# Minibinder edits against a STAS/SEC14 domain-containing protein

The target was a STAS/SEC14 domain-containing protein from Gammaproteobacteria.

Target sequence: MAIEFGLEEASNIFLINVSKKLGIEELIHAQGKCESTIKAVGNIKILIVLSDFQGWEKAQGWEDISFAEKNDAYIDKIAIVGDKERWEDLIHAFTTKGLRPVPIEFFGETEISAARGWLVDGDKDKDATKY

Starting binder sequence: NVEEEFLELVKELLKSKNPSMRFLAAIALYIFEENPELVDELLEDIIEIKESAKTKEEAKEAQREITKKYWGEEQ

Predicted structure:
């Protein structure tokens, strides 16, 4: 299985782990789970971790932006972690960064802590001042 | 040269407000990185589409044909 996902409840980060090759049906399944999570907990942040990422399965349908059109209003930020030199440009192309209202940033393989910090920036300060 | 021209064109198309042209560019970039020897054919195809696809519907059809040509799978 190339994709695993789950919600980190303390921070409302929907974590998606992608390994090897991403398939279109796996993406659709993860998108459906993401929609269910938004319904259950409200706005989320998304963290995508690319492990031994080998690209996209040859398929039709990658141009379908309906998930983003429907759900971007409920997604605060998207962070992607992976081999920056190899995949950043392609990931930004496939996620249409800059043409969506959602901020999308790519972090290197050793920068997952920076990615997590970026996702919760501002939220952490509010929580820290509570009691 | 051809690679430089291809990459410049792809960068421009990735900023297009037309989703079909953006994904055409994204798929072309991925195919080039996996198969650099295809750059001449990719560039010719993209130039032809940019010049001939004048409506959003034509761009969508052209993008789907490029996807089918290089990335197609039978249903």
């Amino acid at each position: 299985m190339a994709i695993e996902f789950g919600l980190e409840e303390a921070s409302n980060i929907f974590l998606i782990n992608v390994s090897k090759k991403l398939g279109i049906e796996e993406l659709i399944h993860a998108q459906g789970k993401c929609e269910s999570t938004i319904k259950a907990v409200g706005n989320i942040k998304i963290l995508i971790v690319l492990s031994d990422f080998q690209g996209w399965e040859k398929a039709q349908g990658w141009e379908d932006i309906s998930f983003a059109e429907k759900n971007d209003a409920y997604i605060d930020k998207i962070a992607i972690v992976g081999d920056k030199e190899r995949w950043e440009d392609l990931i930004h192309a496939f996620t249409t960064k800059g043409l969506r209202p959602v901020p999308i940033e790519f972090f290197g393989e050793t920068e997952i802590s920076a990615a997590r910090g970026w996702l919760v920036d501002g939220d952490k300060d509010k929580d820290a001042t509570k009691y | 040269n051809v690679e430089e021209e291809f990459l410049e064109l792809v960068k421009e198309l990735l900023k297009s407000k037309n989703p079909s042209m953006r994904f055409l560019a994204a798929i072309a970039l991925y195919i080039f990185e996996e198969n650099p020897e295809l750059v001449d054919e990719l560039l010719e195809d993209i130039i032809e589409i940019k010049e001939s696809a004048k409506t959003k519907e034509e761009a969508k059809e052209a993008q789907r044909e490029i996807t089918k040509k290089y990335w197609g799978e039978e249903q």

All structures and effects on binding described here were predicted by a model rather than measured.

## 1. Arg22→Ile

The edit Arg22→Ile, in the binder's second helix, made binding more likely by the model. Arginine had lain against target Thr96 and Leu99, whereas isoleucine touched only Leu99. Binder Pro19 also reached Leu99, and binder Glu73 lost contact with target Lys58. A compact hydrocarbon side chain probably suited the nonpolar leucine better than a long, charged one. This became the best design so far.

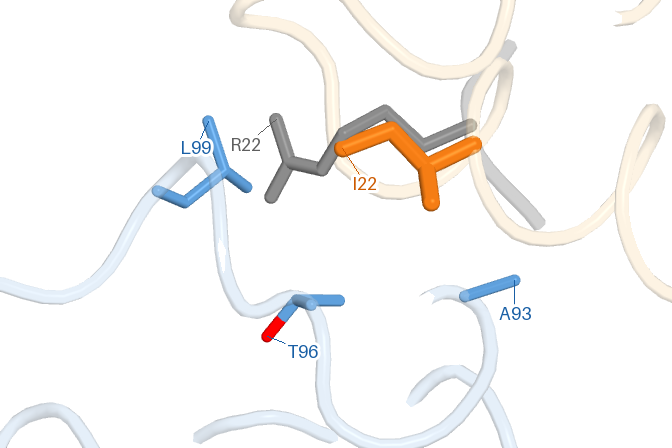
Binder Arg22→Ile near target Ala93, Thr96 and Leu99, with the old side chain in gray, the new one in orange and target residues in blue. Here and below, any dashes link polar atoms that lie close in one sampled model; the text goes by what most predictions agree on, which may be fewer bonds.

## 2. Glu74→Gln

With Glu74→Gln, near the end of the binder's fourth helix, the design performed about as well in silico as the best design so far. Neither side chain made lasting contact with the target, which may explain why removing the charge mattered little. Glu74 was retained.

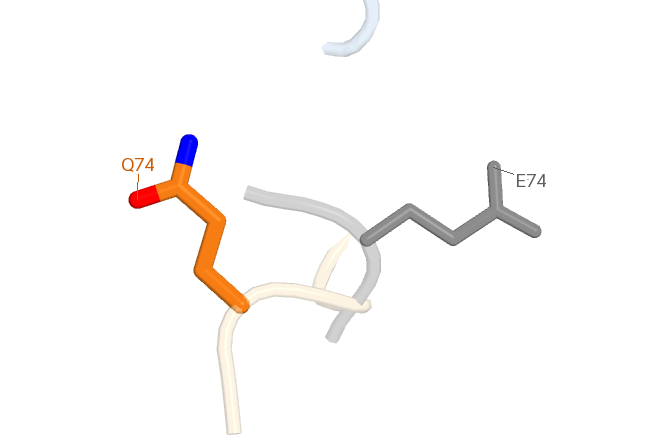
Binder Glu74→Gln, with the old binder superimposed on the new pose and no target residue close enough to draw.

## 3. Ala26→Leu

The design carrying Ala26→Leu, in the second helix, underperformed the best design so far in silico. Alanine had sat against target Ala93 and Phe94. Leucine kept these partners and extended to Trp56 and Leu90, but binder Tyr30 lost its own contact with Leu90. The larger side chain may have crowded a site that was already well filled, so reaching more of the target did not mean a better fit. The edit was discarded.

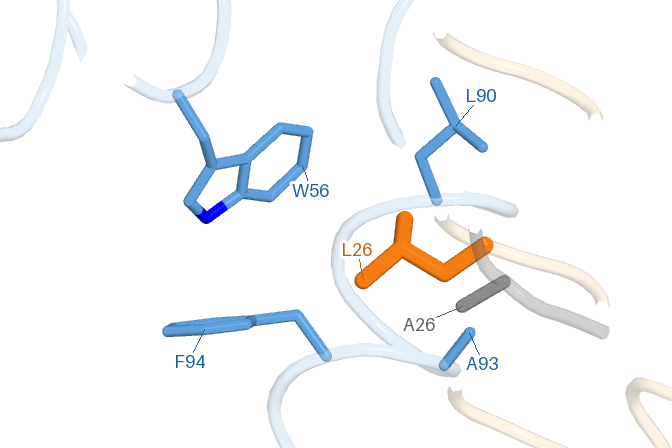
Binder Ala26→Leu with target Trp56, Leu90, Ala93 and Phe94.

## 4. Tyr30→Gln

Tyr30→Gln, one turn further along the same helix, left the design less likely to bind, by the model. Tyrosine had formed a hydrogen bond with the backbone of target Gln54 while resting against Gly55, Trp56, Trp87 and Leu90. Glutamine offered only a hydrogen bond to the Trp56 backbone. Its amide could evidently serve as a polar partner, but probably could not replace a broad ring among these nonpolar surfaces. Tyr30 stayed.

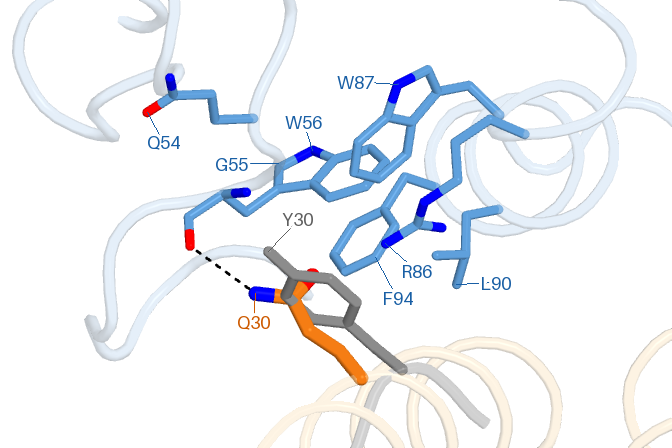
Binder Tyr30→Gln with target Gln54, Gly55, Trp56, Arg86, Trp87, Leu90 and Phe94.

## 5. Arg64→Thr

Replacing an arginine in the fourth helix, Arg64→Thr, made no appreciable difference in silico. The salt bridge to target Glu63 disappeared, and the short threonine only grazed target Gln60. The ion pair therefore seemed to contribute little, as is common where water competes for charged groups. The edit was not carried forward.

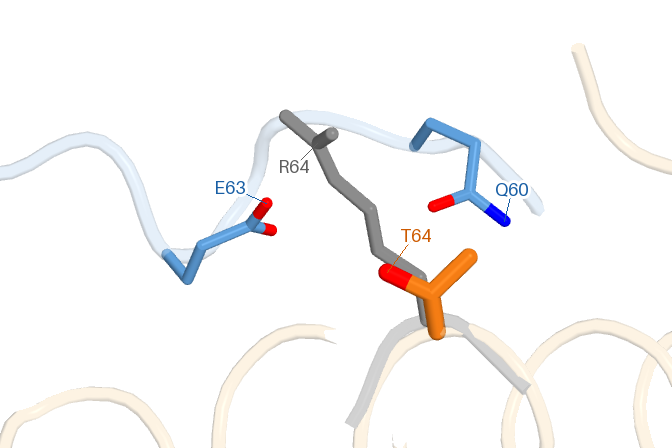
Binder Arg64→Thr with target Gln60 and Glu63.

## 6. Ile22→Arg and Lys60→Arg

Together, Ile22→Arg in the second helix and Lys60→Arg in the fourth underperformed the best design so far in silico. The restored Arg22 touched target Leu99, as isoleucine had. Binder Lys60 had lacked a stable partner, and its replacement merely brushed target Glu63. Binder Phe23 also lost contact with target Thr96, and binder Arg64 lost its salt bridge to Glu63. The result agreed with the preference for isoleucine in design 1, although Arg60 may have contributed. Neither edit was kept.

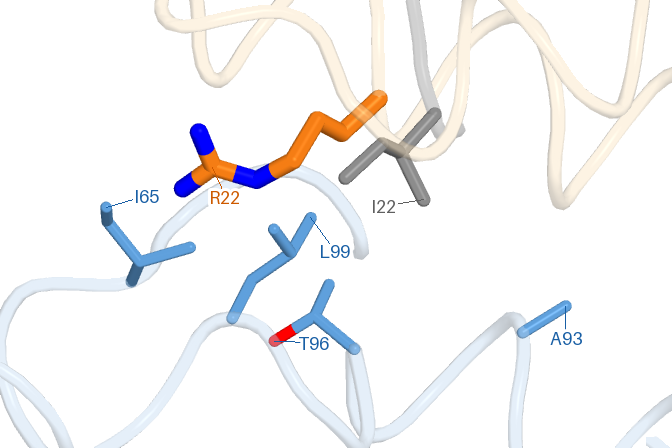
Binder Ile22→Arg with target Ile65, Ala93, Thr96 and Leu99.

## 7. Arg64→Gln

By the model, Arg64→Gln left the design about as likely to bind as the best design so far. The salt bridge to target Glu63 gave way to faint contact with Gln60 and Glu63, while binder Glu34 paired with target Arg86. As with threonine, a neutral residue was tolerated, suggesting that this position did not need a positive charge. Arg64 remained.

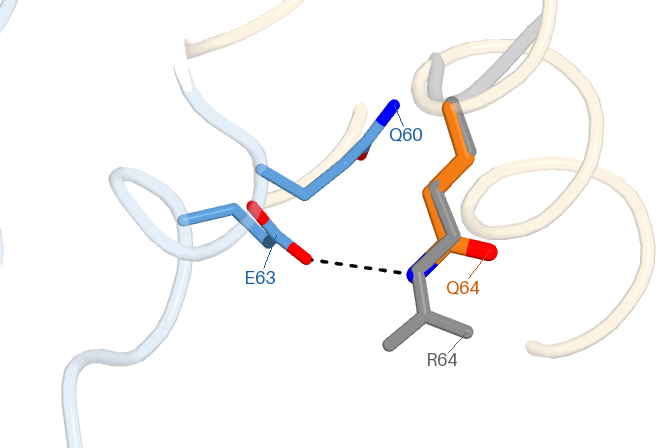
Binder Arg64→Gln with target Gln60 and Glu63.

## 8. Leu14→Met and Gln63→Ile

A design combining Leu14→Met in the first helix with Gln63→Ile in the fourth outperformed the best design so far in silico. Both positions kept their partners: binder Met14 lay against target Ala93, and binder Ile63 against target Glu63. Binder Thr67 lost contact with target Gln60. Flexible methionine may have fitted the alanine more closely, or isoleucine may have better covered the hydrocarbon portion of the glutamate. Neither edit was tested alone, so the gain could not be assigned to either. Both were carried forward.

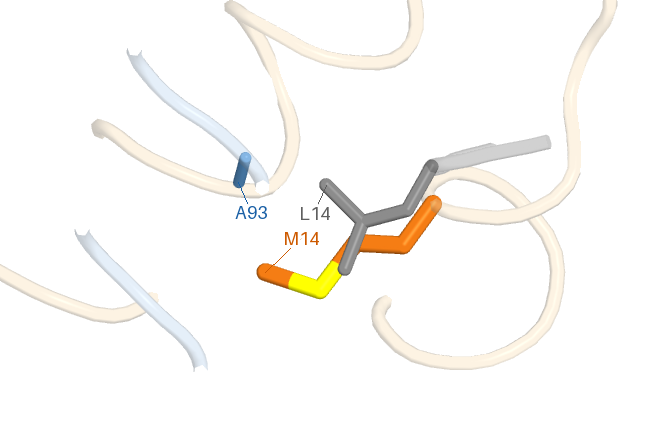
Binder Leu14→Met with target Ala93.

## 9. Leu24→Ile

The in silico outcome of Leu24→Ile, in the second helix, was essentially unchanged from the best design so far. Neither isomer engaged the target consistently. Elsewhere, binder Thr67 regained target Gln60 and binder Ile27 lost target Phe94. A conservative exchange outside the contact surface apparently mattered little, and Leu24 was retained.

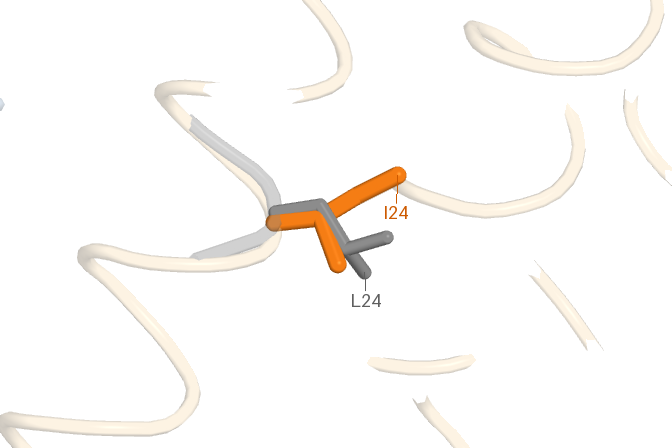
Binder Leu24→Ile, with no target residue near enough to be shown.

## 10. Tyr30→Gln

Introduced into the binder from design 8, Tyr30→Gln underperformed in silico. Tyrosine had been hydrogen-bonded to the backbone of target Gln54 and Trp56, with its ring against Gly55, Trp56, Trp87 and Leu90. Glutamine preserved the bond to Trp56 and touched Trp56 and Leu90, but lost Gln54, Gly55 and Trp87. This partial coverage was apparently insufficient, and the edit was rejected.

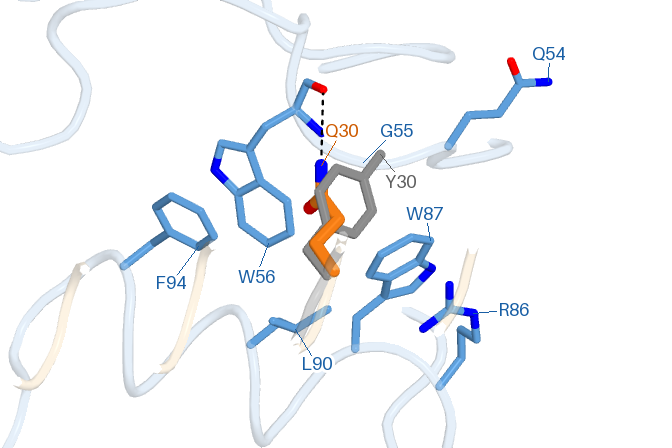
Binder Tyr30→Gln beside target Gln54, Gly55, Trp56, Arg86, Trp87, Leu90 and Phe94.

## 11. Ile31→Thr

With Ile31→Thr in the second helix, the design was more likely to bind, by the model. Neither residue had a persistent target contact. However, binder Glu34 formed a salt bridge with target Lys58, binder Thr67 met target Gln60, and binder Ile27 lost target Phe94. The last two shifts had also occurred in design 9 without benefit. The smaller, more polar threonine may have acted indirectly, perhaps through the new ion pair, but the contacts did not establish this. The design became the best so far.

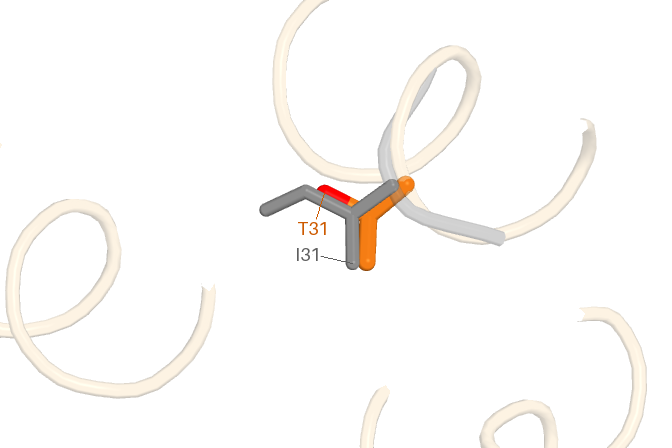
Binder Ile31→Thr, with no target residue within drawing range.

## 12. Ala25→Gly

Ala25→Gly, also in the second helix, outperformed the best design so far in silico. Position 25 had no regular target partner before or after, but nearby binder Ile22 gained contact with target Thr96. Glycine usually destabilizes helices, although here the loss of a methyl group may have let the helix settle differently against the target. This explanation remained tentative. The edit was kept.

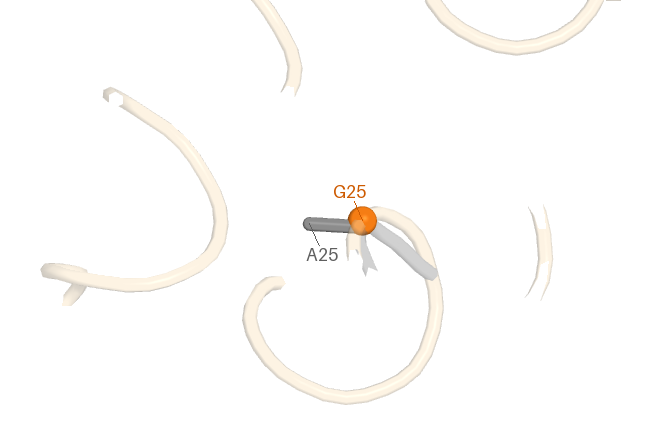
Binder Ala25→Gly, with no target residue close enough to appear.

## 13. Lys17→Leu and Trp71→Asp

The paired edits Lys17→Leu, in the loop between the first two helices, and Trp71→Asp, in the fourth helix, made binding less likely by the model. Lysine had rested on target Leu99, which leucine only skimmed. Aspartate touched target Lys58, as tryptophan had, but formed no salt bridge despite its opposite charge. New contacts from binder Ile27 to target Phe94 and from binder Arg64 to target Gln60 did not compensate. Either the shorter reach at position 17 or the missing ring at position 71 could have been responsible. Both edits were dropped.

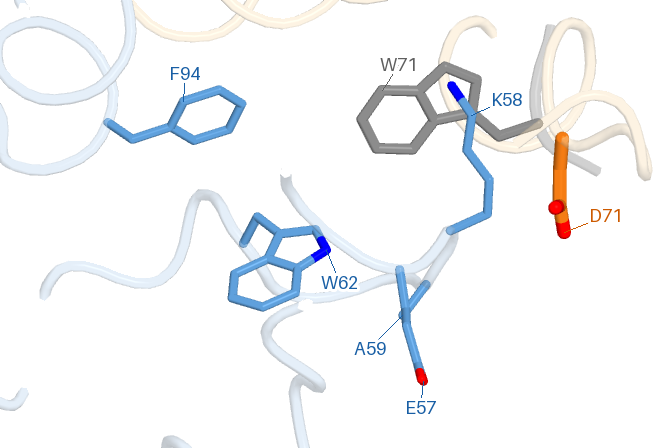
Binder Trp71→Asp with target Glu57, Lys58, Ala59, Trp62 and Phe94.

## 14. Tyr30→Gln

Applied to the binder from design 12, Tyr30→Gln again underperformed in silico. Glutamine retained the backbone hydrogen bond and packing with target Trp56, but lost tyrosine's contacts with Gln54, Gly55, Trp87 and Leu90. Binder Trp71 reached target Trp56 and Trp62, binder Glu34 paired with target Lys21, and binder Lys17 left target Leu99. These rearrangements apparently could not make up for the aromatic ring, and Tyr30 was retained.

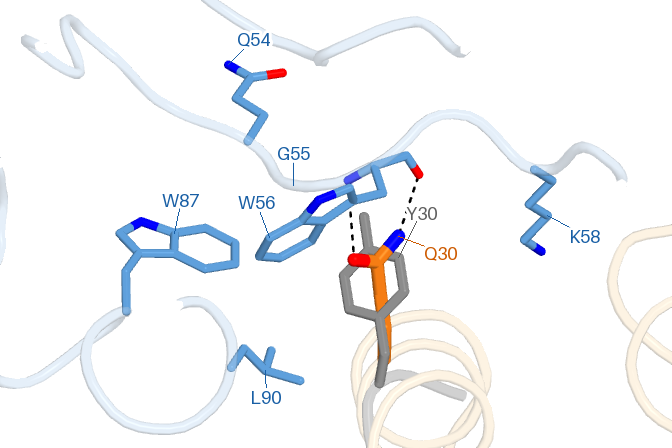
Binder Tyr30→Gln with target Gln54, Gly55, Trp56, Lys58, Trp87 and Leu90.

## 15. Glu33→Met

The design with Glu33→Met, in the second helix, was on a par with the best design so far in silico. Glutamate's salt bridge to target Arg86 was exchanged for nonpolar contact with Trp87 and Leu90, and binder Lys17 lost target Leu99. At this boundary between charged and hydrophobic surface, the two kinds of interaction may have been of similar value. Glu33 stayed.

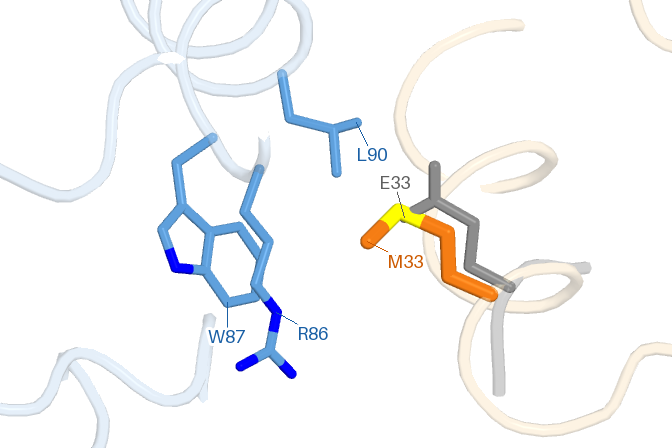
Binder Glu33→Met with target Arg86, Trp87 and Leu90.

## 16. Pro19→Ala

Pro19→Ala, at the start of the second helix, left the likelihood of binding about the same, by the model. Proline had lain against target Ile65 and Leu99, while alanine made only glancing contact with them. Close packing at this position therefore seemed dispensable. The edit was not adopted.

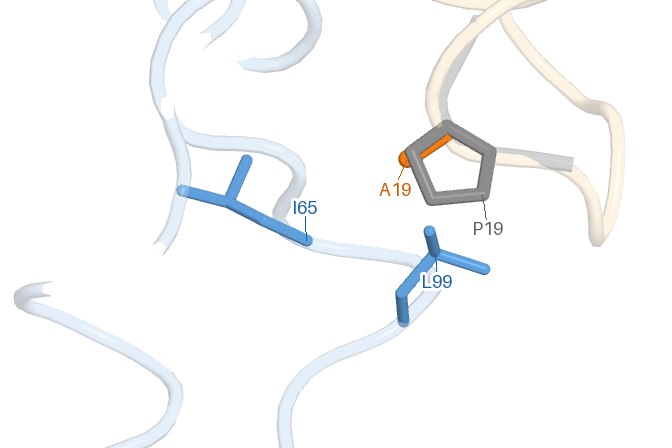
Binder Pro19→Ala with target Ile65 and Leu99.

## 17. Ser20→Asn

For Ser20→Asn, also near the start of the second helix, the model gave no clear change in the likelihood of binding. Neither small polar residue held a contact with the target. Binder Trp71 gained target Ala59 and binder Lys17 lost target Leu99, with no evident net effect. Ser20 was kept.

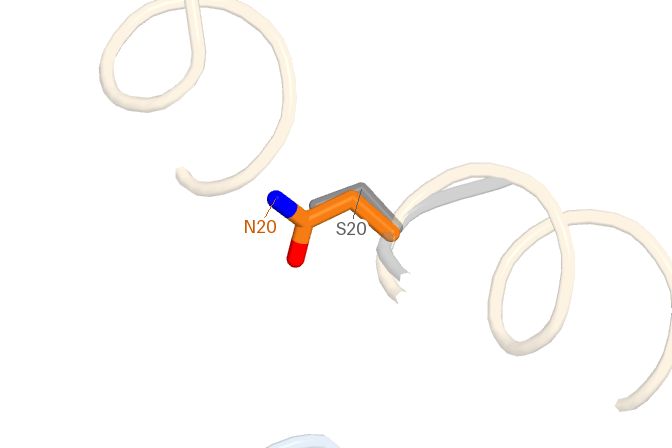
Binder Ser20→Asn, with no target residue close enough to draw.

## Final design and predicted preferences

Design 12 was the best overall, carrying Leu14→Met, Arg22→Ile, Ala25→Gly, Ile31→Thr and Gln63→Ile. It far outperformed the starting binder in silico, and its interface was predicted with confidence.

Final binder sequence: NVEEEFLELVKELMKSKNPSMIFLGAIALYTFEENPELVDELLEDIIEIKESAKTKEEAKEAIREITKKYWGEEQ

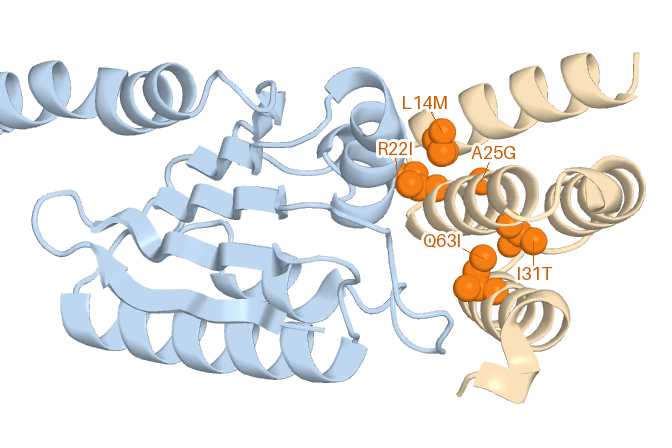
The final complex, with the target in pale blue, the binder in pale orange and side chains that differ from the start as orange spheres.

The predictions favored a largely hydrophobic interface carried by the binder's second helix. Tyr30 was the best-supported requirement, combining a ring against target Trp56, Trp87 and Leu90 with hydrogen bonds to the backbone of Gln54 and Trp56. Position 26 favored a small residue against target Phe94, and position 22 favored nonpolar isoleucine beside target Ala93, Thr96 and Leu99. Binder Phe23 spanned target Trp62, Glu63, Ile65, Phe94 and Thr96, and binder Leu29 covered target Leu90, although neither was varied.

Binder Met14 and Ile63 were favored as a pair, and the smaller Gly25 and Thr31 apparently helped indirectly. The salt bridges made by binder Glu33 and Arg64 could each be given up at little predicted cost. The model disfavored glutamine at position 30, the bulk of leucine at 26, arginine at 22, and the combination of Leu17 with Asp71.